# Reading a Strand-and-Helix Interface, One Mutant at a Time

## The starting design and how it sits

The target is a RimJ/RimL family protein N-acetyltransferase from Shimia; the sequence shown may be one domain of it. The binder is an 82-residue minibinder.

Target: MYGFHALADVPPQLLLSQMNDPRVAEHLPLLRGAFDHAALERFLDGKAARWKGDGLGHWAIWHEGKFLGWGGFEKDGDVWDFGLVLVPEAFGHGGAIARQMVAFAQKDKRIDTIQFLLAPTRRSVKALERMGAVETEKARHDGQTFRRFLLNVS

Starting binder: MSYDLFLAFEDPNGRPQILAFNFDEDDDLDVDDDDDEVDEVLKNIKDPKVRKKAKKILKKLLKYVKERGLKPLSIFIVEFED

This is the structural model for those sequences.
């Protein structure tokens, strides 16, 4: 059973450990200083602001009582950006979580289109293509270029 | 065939939460008395075996929410191919 719960309720040590792991950090290039308690507070405040502003946001993701990471939906213009950041031990759960979040989006009247932003080094996108996502123009964020996929769920 | 069963609810601070249970038609689940209140949610599931499994799981998810005094928002089930 997967649980999608409030990020603020995660024991701080789990988020600090995740965000300082080099295998996780490669997906977060602009947060590269030590991820300390002050950085954690800013991160949680930022995620809470997205929930308040967008009406959706990111959850803490749990499976069988184990913390897997965090992810969810944030508004990006007319589309909803799906983000997912897993602890390394949970990388095998990425497909199931993405499927479940797409299924949630298909039932949520607020979500018409999902955006997926992938690092340019990502070699396999077969899971996204199987879900019906279509690659579009590349996106730039904070000086980084991303592969961009859109999935209509209306 | 595989299935995801969802229960969305609110926590005490009004924040949306989700429980998602994955199962397939071949999973071995105990069969209980199917006298419950969730039949309307599952009425579109035609396979009686899948409906019984979904009902059992849904009872467990609703028990979790009810024991904590949380507010249910929605329930749905999605079928998919592996």
């Amino acid at each position: 059973m997967y649980g999608f719960h409030a990020l603020a309720d995660v024991p701080p040590q789990l988020l600090l450990s995740q965000m300082n792991d080099p295998r996780v950090a490669e997906h977060l290039p602009l947060l590269r200083g030590a991820f300390d308690h002050a950085a954690l507070e800013r991160f949680l405040d930022g995620k809470a602001a997205r929930w308040k502003g967008d009406g959706l946001g990111h959850w803490a993701i749990w499976h069988e009582g184990k913390f897997l990471g965090w992810g969810g939906f944030e508004k990006d213009g007319d589309v909803w950006d799906f983000g997912l950041v897993l602890v390394p031990e949970a990388f095998g759960h990425g497909g199931a979580i993405a499927r479940q979040m797409v299924a949630f989006a298909q039932k949520d009247k607020r979500i018409d289109t999902i955006q997926f932003l992938l690092a340019p080094t990502r070699r396999s996108v077969k899971a996204l293509e199987r879900m019906g996502a279509v690659e579009t123009e590349k996106a730039r964020h904070d000086g980084q270029t991303f592969r961009r996929f859109l999935l209509n769920v209306s | 065939m595989s299935y995801d069963l969802f229960l969305a609810f609110e926590d005490p601070n009004g924040r949306p939460q989700i429980l998602a249970f994955n199962f397939d038609e071949d999973d071995d689940l105990d069969v209980d008395d199917d006298d419950d209140e969730v039949d309307e949610v599952l009425k579109n599931i035609k396979d009686p075996k899948v409906r019984k499994k979904a009902k059992k799981i849904l009872k467990k998810l609703l028990k979790y929410v009810k024991e904590r005094g949380l507010k249910p928002l929605s329930i749905f089930i999605v079928e998919f191919e592996d």

All structures and binding outcomes here are computed predictions, not measurements.

The binder's strand 2 lies along the target's first strand, where I18 and A20 make backbone hydrogen bonds with the target's F4 and Y2. Next to them, Q17 reaches the target's H5 and P16 rests on its W51. Strands 1 and 3 face a target helix: F6 touches Q100 and A103, D4 forms a salt bridge with R99, F76 meets F104 and K107, and F80 lies on R99.

Each mutant is compared with the running best, the design with the strongest predicted binding so far.

## Strand 2 along the target's first strand

Q: How is the thermodynamic favourability of binding affected by Q17E and A20V?

A: It is predicted to go up, and both mutations carry forward. E17 keeps the side-chain hydrogen bond to the target's H5 but gives up the one to the backbone of A6. V20 keeps its backbone bond with Y2 and adds contact with F4, perhaps because valine offers more nonpolar surface than alanine.

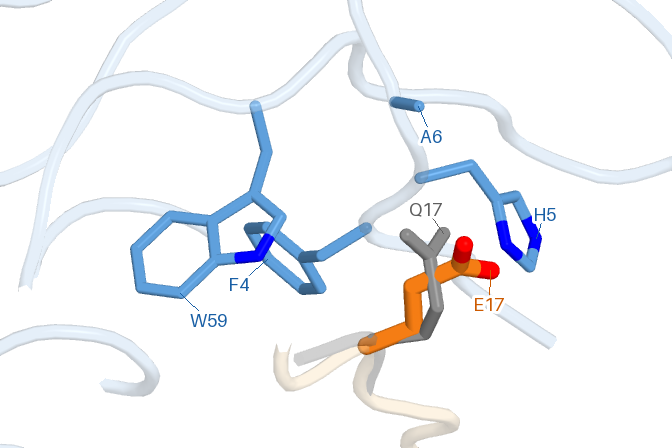
Q17E, with the old side chain in gray, the new one in orange and the target's F4, H5, A6 and W59 in blue. The close-ups each come from a single predicted structure, whose polar contacts are dashed; the description keeps to bonds found in a majority of the models.

Q: What is the impact of R15E and I18M on the binding strength of this binder?

A: Predicted binding strength is about unchanged, so the running best stays as it was. R15 touches the target's W51, while E15 has no lasting contact. M18 keeps the backbone bond with F4 and the packing on F4 and F104, but loses W59. The contacts don't show why these losses cost so little.

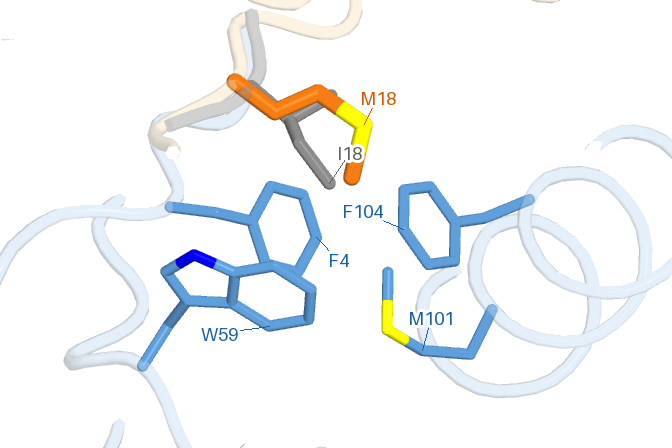
I18M, shown with the target's F4, W59, M101 and F104.

Q: What happens to affinity for the target when I18M and F21K are introduced together?

A: Affinity is predicted to rise, and both mutations join the running best. M18 again holds F4 and F104 without W59. K21 still lies against the target's M1, as F21 did. Lysine may suit this spot because its carbon chain can touch M1 while its charge stays in water, though the pair can't be separated.

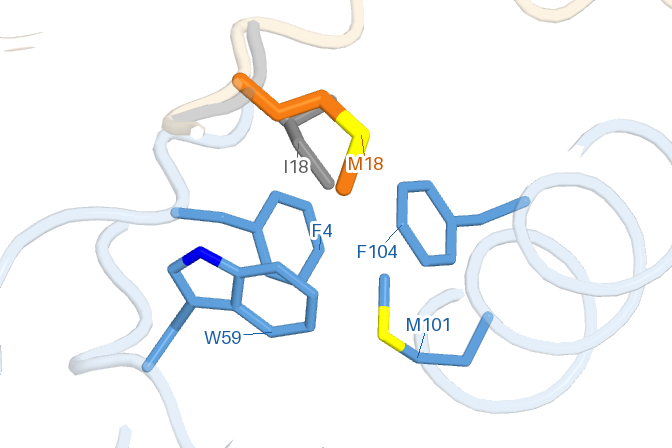
I18M, shown with the target's F4, W59, M101 and F104.

## Strands 1 and 3 join the picture

Q: How do F6I and M18K affect the thermodynamic favourability of binding?

A: It is predicted to go down, by a wide margin, and the running best stands. F6 had covered the target's Q100 and A103, and M18 had nestled against F4 and F104. The model finds no dependable placement for the mutant, so its new contacts can't be read. A charged lysine probably sits poorly beside F4 and F104, but F6I may also contribute.

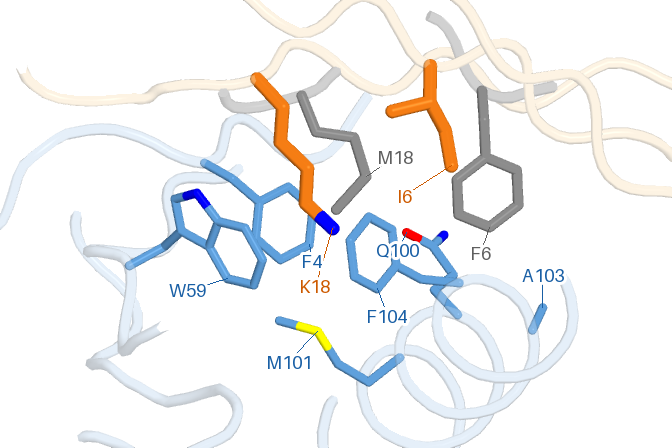
M18K and F6I, shown with the target's F4, W59, Q100, M101, A103 and F104.

Q: What is the impact of E17L, F76R and V78R on binding strength?

A: Binding strength is predicted to decrease greatly, and none of the three is kept. E17 had bonded to the target's H5, F76 had rested on K107, and V78 had only grazed A103. The mutant's pose is too uncertain to show what replaces them. The new arginines would bring positive charge towards R99 and K107, a likely source of repulsion.

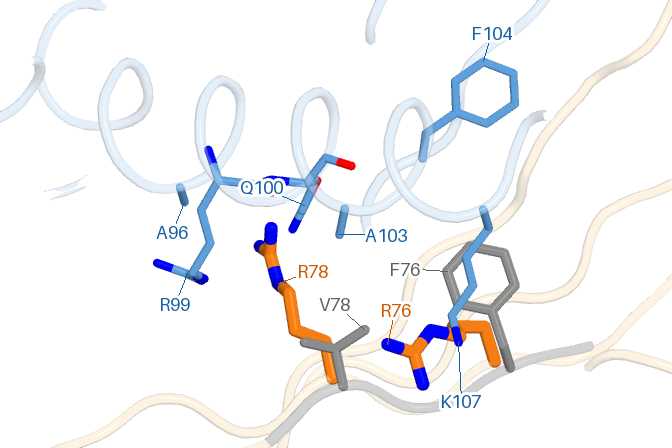
F76R and V78R, laid onto the earlier design's pose, with the target's A96, R99, Q100, A103, F104 and K107.

Q: What happens to affinity when F6S and L19G are introduced into the binder?

A: Affinity is predicted to fall sharply, and the running best is unchanged. F6 had packed against the target's Q100 and A103, and L19 against M1. No reliable pose emerges for S6 or G19. Both mutations strip away nonpolar surface, which plausibly weakens the hold, but their shares can't be told apart.

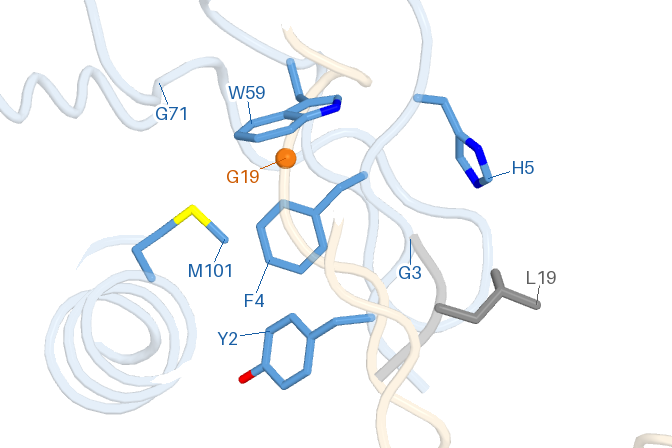
L19G, laid onto the earlier design's pose, with the target's Y2, G3, F4, H5, W59, G71 and M101.

Q: How is the favourability of binding affected by F9L, K21Y and F80D?

A: It is predicted to go down steeply, so all three are dropped. D80 keeps contact with the target's R99 and even gains a salt bridge to it. Y21 still touches M1, while L9 loses F9's faint contact with H5. R15 leaves W51 for a salt bridge with the target's D9. The new charge pair at R99 may not repay the loss of a large aromatic ring, but three mutations are mixed here.

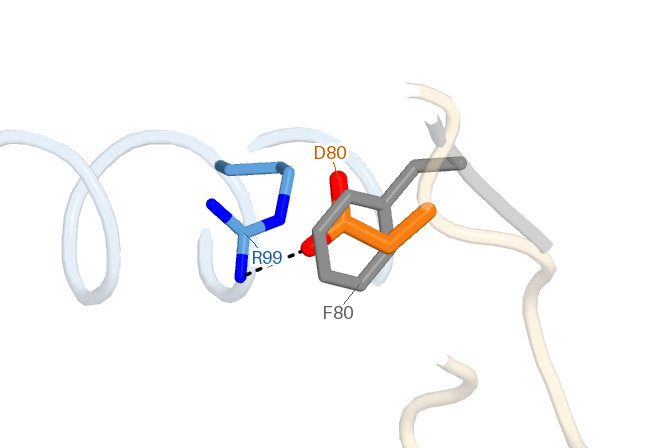
F80D, shown with the target's R99.

## The pocket around F4 and F104, and its neighbours

Q: What is the impact of M18Y and L61I on the binding strength of this binder?

A: Predicted binding strength drops severely, and the running best stays put. Yet Y18 keeps the backbone bond with F4, still packs on F4 and F104, and adds W59, while I61 touches M1 more firmly than L61 did. One possible cost is elsewhere: the binder's D11 now sits near the target's D9, and like charges repel.

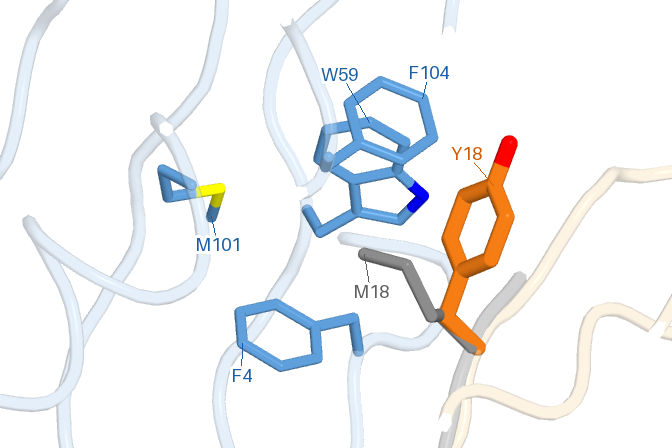
M18Y, shown with the target's F4, W59, M101 and F104.

Q: What happens to affinity for the target with V20P and F76V?

A: Affinity is predicted to fall heavily, and neither mutation is kept. V20 had paired with Y2 through its backbone and packed on F4 and Q100; F76 had covered K107. The mutant has no trustworthy pose. Proline is generally a poor fit within a strand, which may matter here, though F76V also removes an aromatic ring.

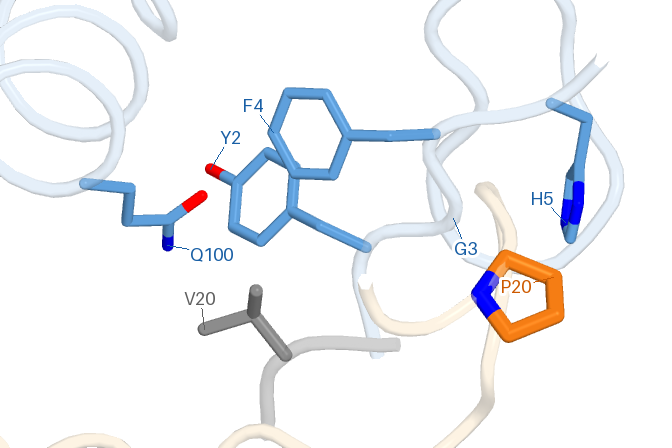
V20P, laid onto the earlier design's pose, with the target's Y2, G3, F4, H5 and Q100.

Q: How do R15N and V20F change the thermodynamic favourability of binding?

A: It is predicted to go down by a large amount, leaving the running best in place. R15 had rested on the target's W51, and V20 on F4 and Q100. The model can't place N15 or F20 with confidence. Phenylalanine may be too bulky for position 20, but the pairing with R15N leaves that open.

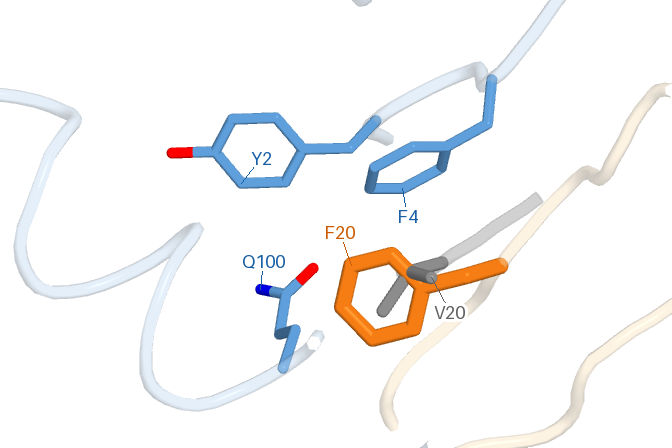
V20F, shown with the target's Y2, F4 and Q100.

Q: What is the impact of M18I and F76M on binding strength?

A: Binding strength is predicted to decrease greatly, and both are set aside. M18 had packed on the target's F4 and F104, and F76 on K107; the mutant's own contacts can't be read reliably. Isoleucine already held position 18 in the starting design, so losing the aromatic ring at 76 may be part of the cause.

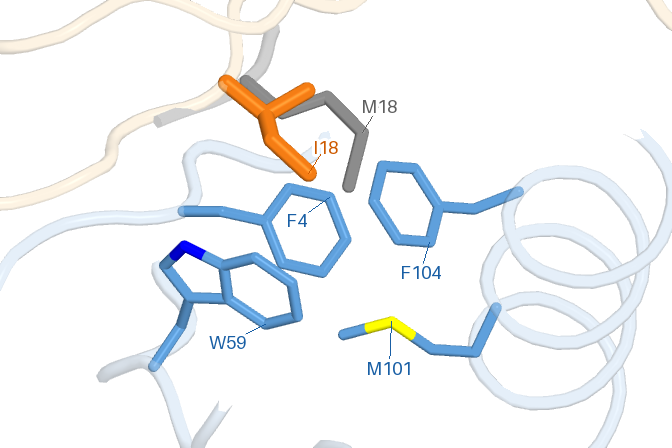
M18I, shown with the target's F4, W59, M101 and F104.

Q: What happens to affinity when F6I and R15G are introduced?

A: Affinity is predicted to fall far, and the running best holds. I6 only brushes Q100 and A103, where F6 packed firmly, and G15 only brushes W51. F76 gains contact with F104, but D11 comes close to the target's like-charged D9. Isoleucine, smaller than phenylalanine and not aromatic, probably covers the helix less well.

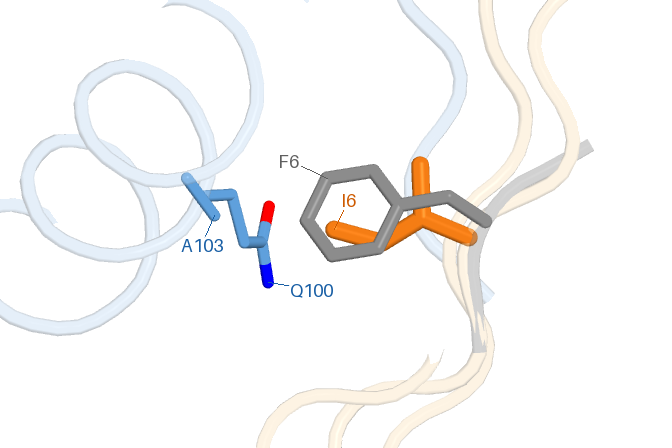
F6I, shown with the target's Q100 and A103.

## Away from the contact surface

Q: How is the favourability of binding affected by V38L in helix 1 and I45V in a loop?

A: It is predicted to go up, and both mutations carry forward. Neither position touches the target before or after the change, so the contacts don't explain the gain.

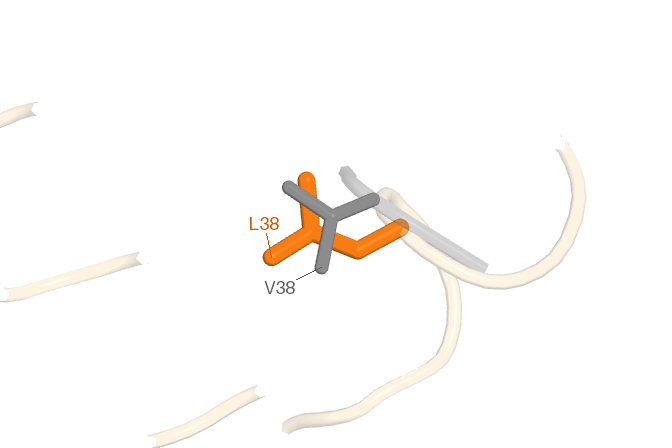
V38L, with no target residue close enough to be drawn.

## Back to the strands

Q: What is the impact of V20F and F80W on the binding strength of this binder?

A: Predicted binding strength falls drastically, and neither is adopted. F20 keeps V20's contacts with Y2, F4 and Q100, and W80 still lies on R99. Around them, D4 loses its salt bridge with R99, and F6 trades Q100 and A103 for F104. The larger side chains may be displacing their neighbours.

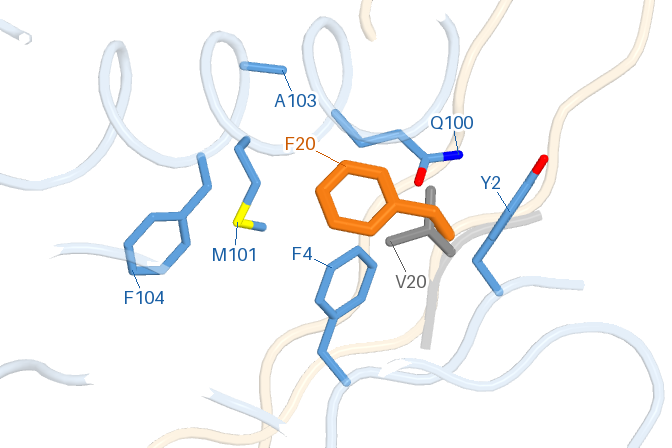
V20F, shown with the target's Y2, F4, Q100, M101, A103 and F104.

Q: What happens to affinity for the target with R15T and V31T?

A: Affinity is predicted to hold about steady, so the running best is unchanged. T15 still packs on the target's W51, and the loop residue at 31 has no contact either way. M18 loses its touch on W59. Keeping W51 covered may be why little changes.

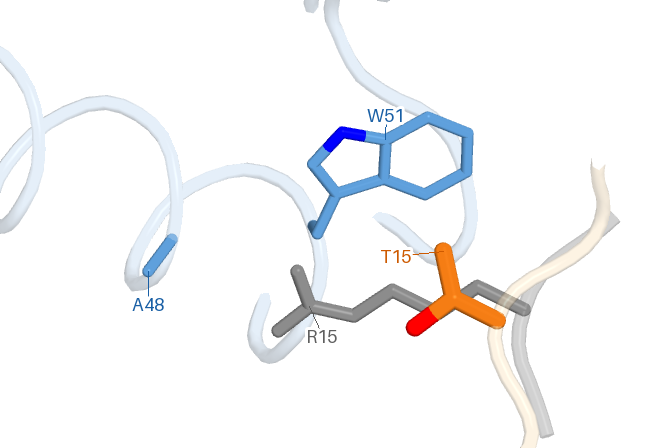
R15T, shown with the target's A48 and W51.

Q: How do E17L and F80Q affect the thermodynamic favourability of binding?

A: It is predicted to go down markedly, a large loss, and both are dropped. L17 still packs on the target's H5 but can't keep E17's side-chain hydrogen bond. Q80 stays on R99, while D4 loses its salt bridge there. Losing these polar links is a plausible reason, with the shares unknown.

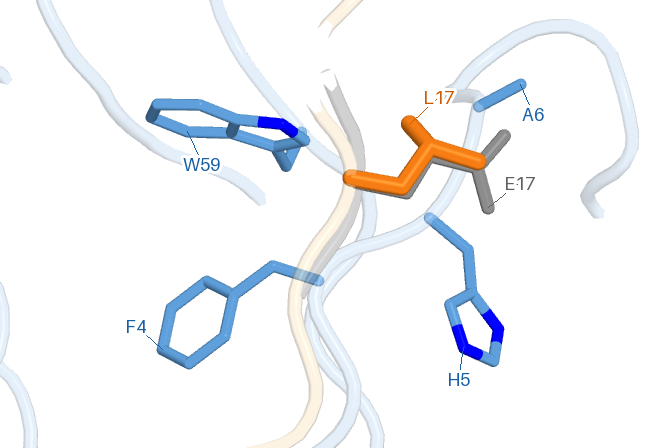
E17L, shown with the target's F4, H5, A6 and W59.

Q: What is the impact of A8V, P16L and V41Y on binding strength?

A: Binding strength is predicted to increase, and all three join the running best. V8 packs on the target's F104, which A8 didn't reach. L16 keeps P16's contact with W51 and its backbone hydrogen bond to W59, and adds F104. M18 trades W59 for M101, and position 41 in helix 1 touches nothing. The added nonpolar contact around F104 probably helps.

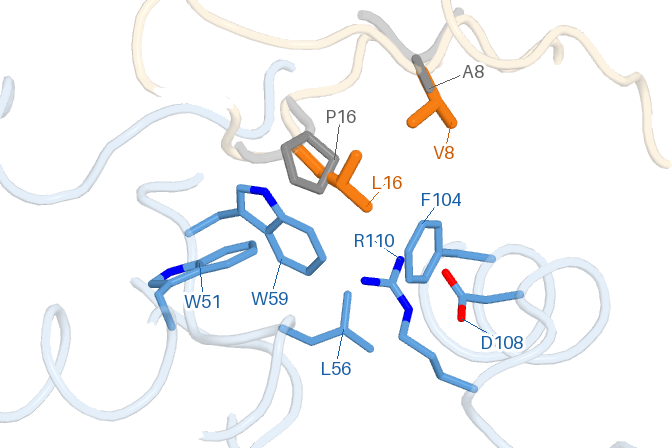
P16L and A8V, shown with the target's W51, L56, W59, F104, D108 and R110.

## The finished interface

The last running best is the best design overall, with predicted binding far stronger than the start's. It carries A8V, P16L, Q17E, I18M, A20V, F21K, V38L, V41Y and I45V.

Final binder: MSYDLFLVFEDPNGRLEMLVKNFDEDDDLDVDDDDDELDEYLKNVKDPKVRKKAKKILKKLLKYVKERGLKPLSIFIVEFED

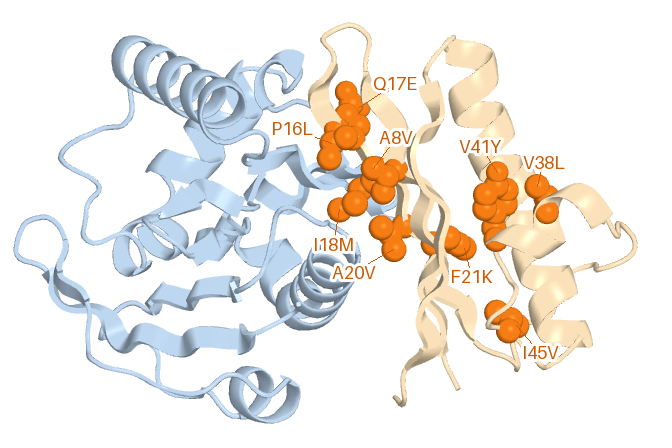
The whole final complex, target in pale blue and binder in pale orange, with side chains that differ from the start as orange spheres.

## What this target wants from a binder

Every mutant here combines mutations, so these lessons describe what the predictions favor, not proven single effects.

Along the target's first strand, they favor glutamate at 17, facing H5; both mutants with leucine there fare much worse. Position 18 favors methionine against F4 and F104, while lysine, tyrosine and a return to isoleucine all appear in losing pairs. Position 20 favors valine: proline and phenylalanine both coincide with large losses. Leucine at 19 and lysine at 21 suit M1.

Against the helix, keep phenylalanine at 6, 76 and 80. Every replacement tried at these positions belongs to a much weaker mutant, even where contact with R99 survives. Keep D4 free to pair with R99, and avoid adding positive charge near R99 and K107. Valine at 8 and leucine at 16 add nonpolar cover on F104, though they arrived together.

Position 15 looks more forgiving, since glutamate and threonine each appear in a mutant that holds steady. Finally, V38L and I45V are a reminder that residues far from the target can matter for reasons the contacts don't reveal.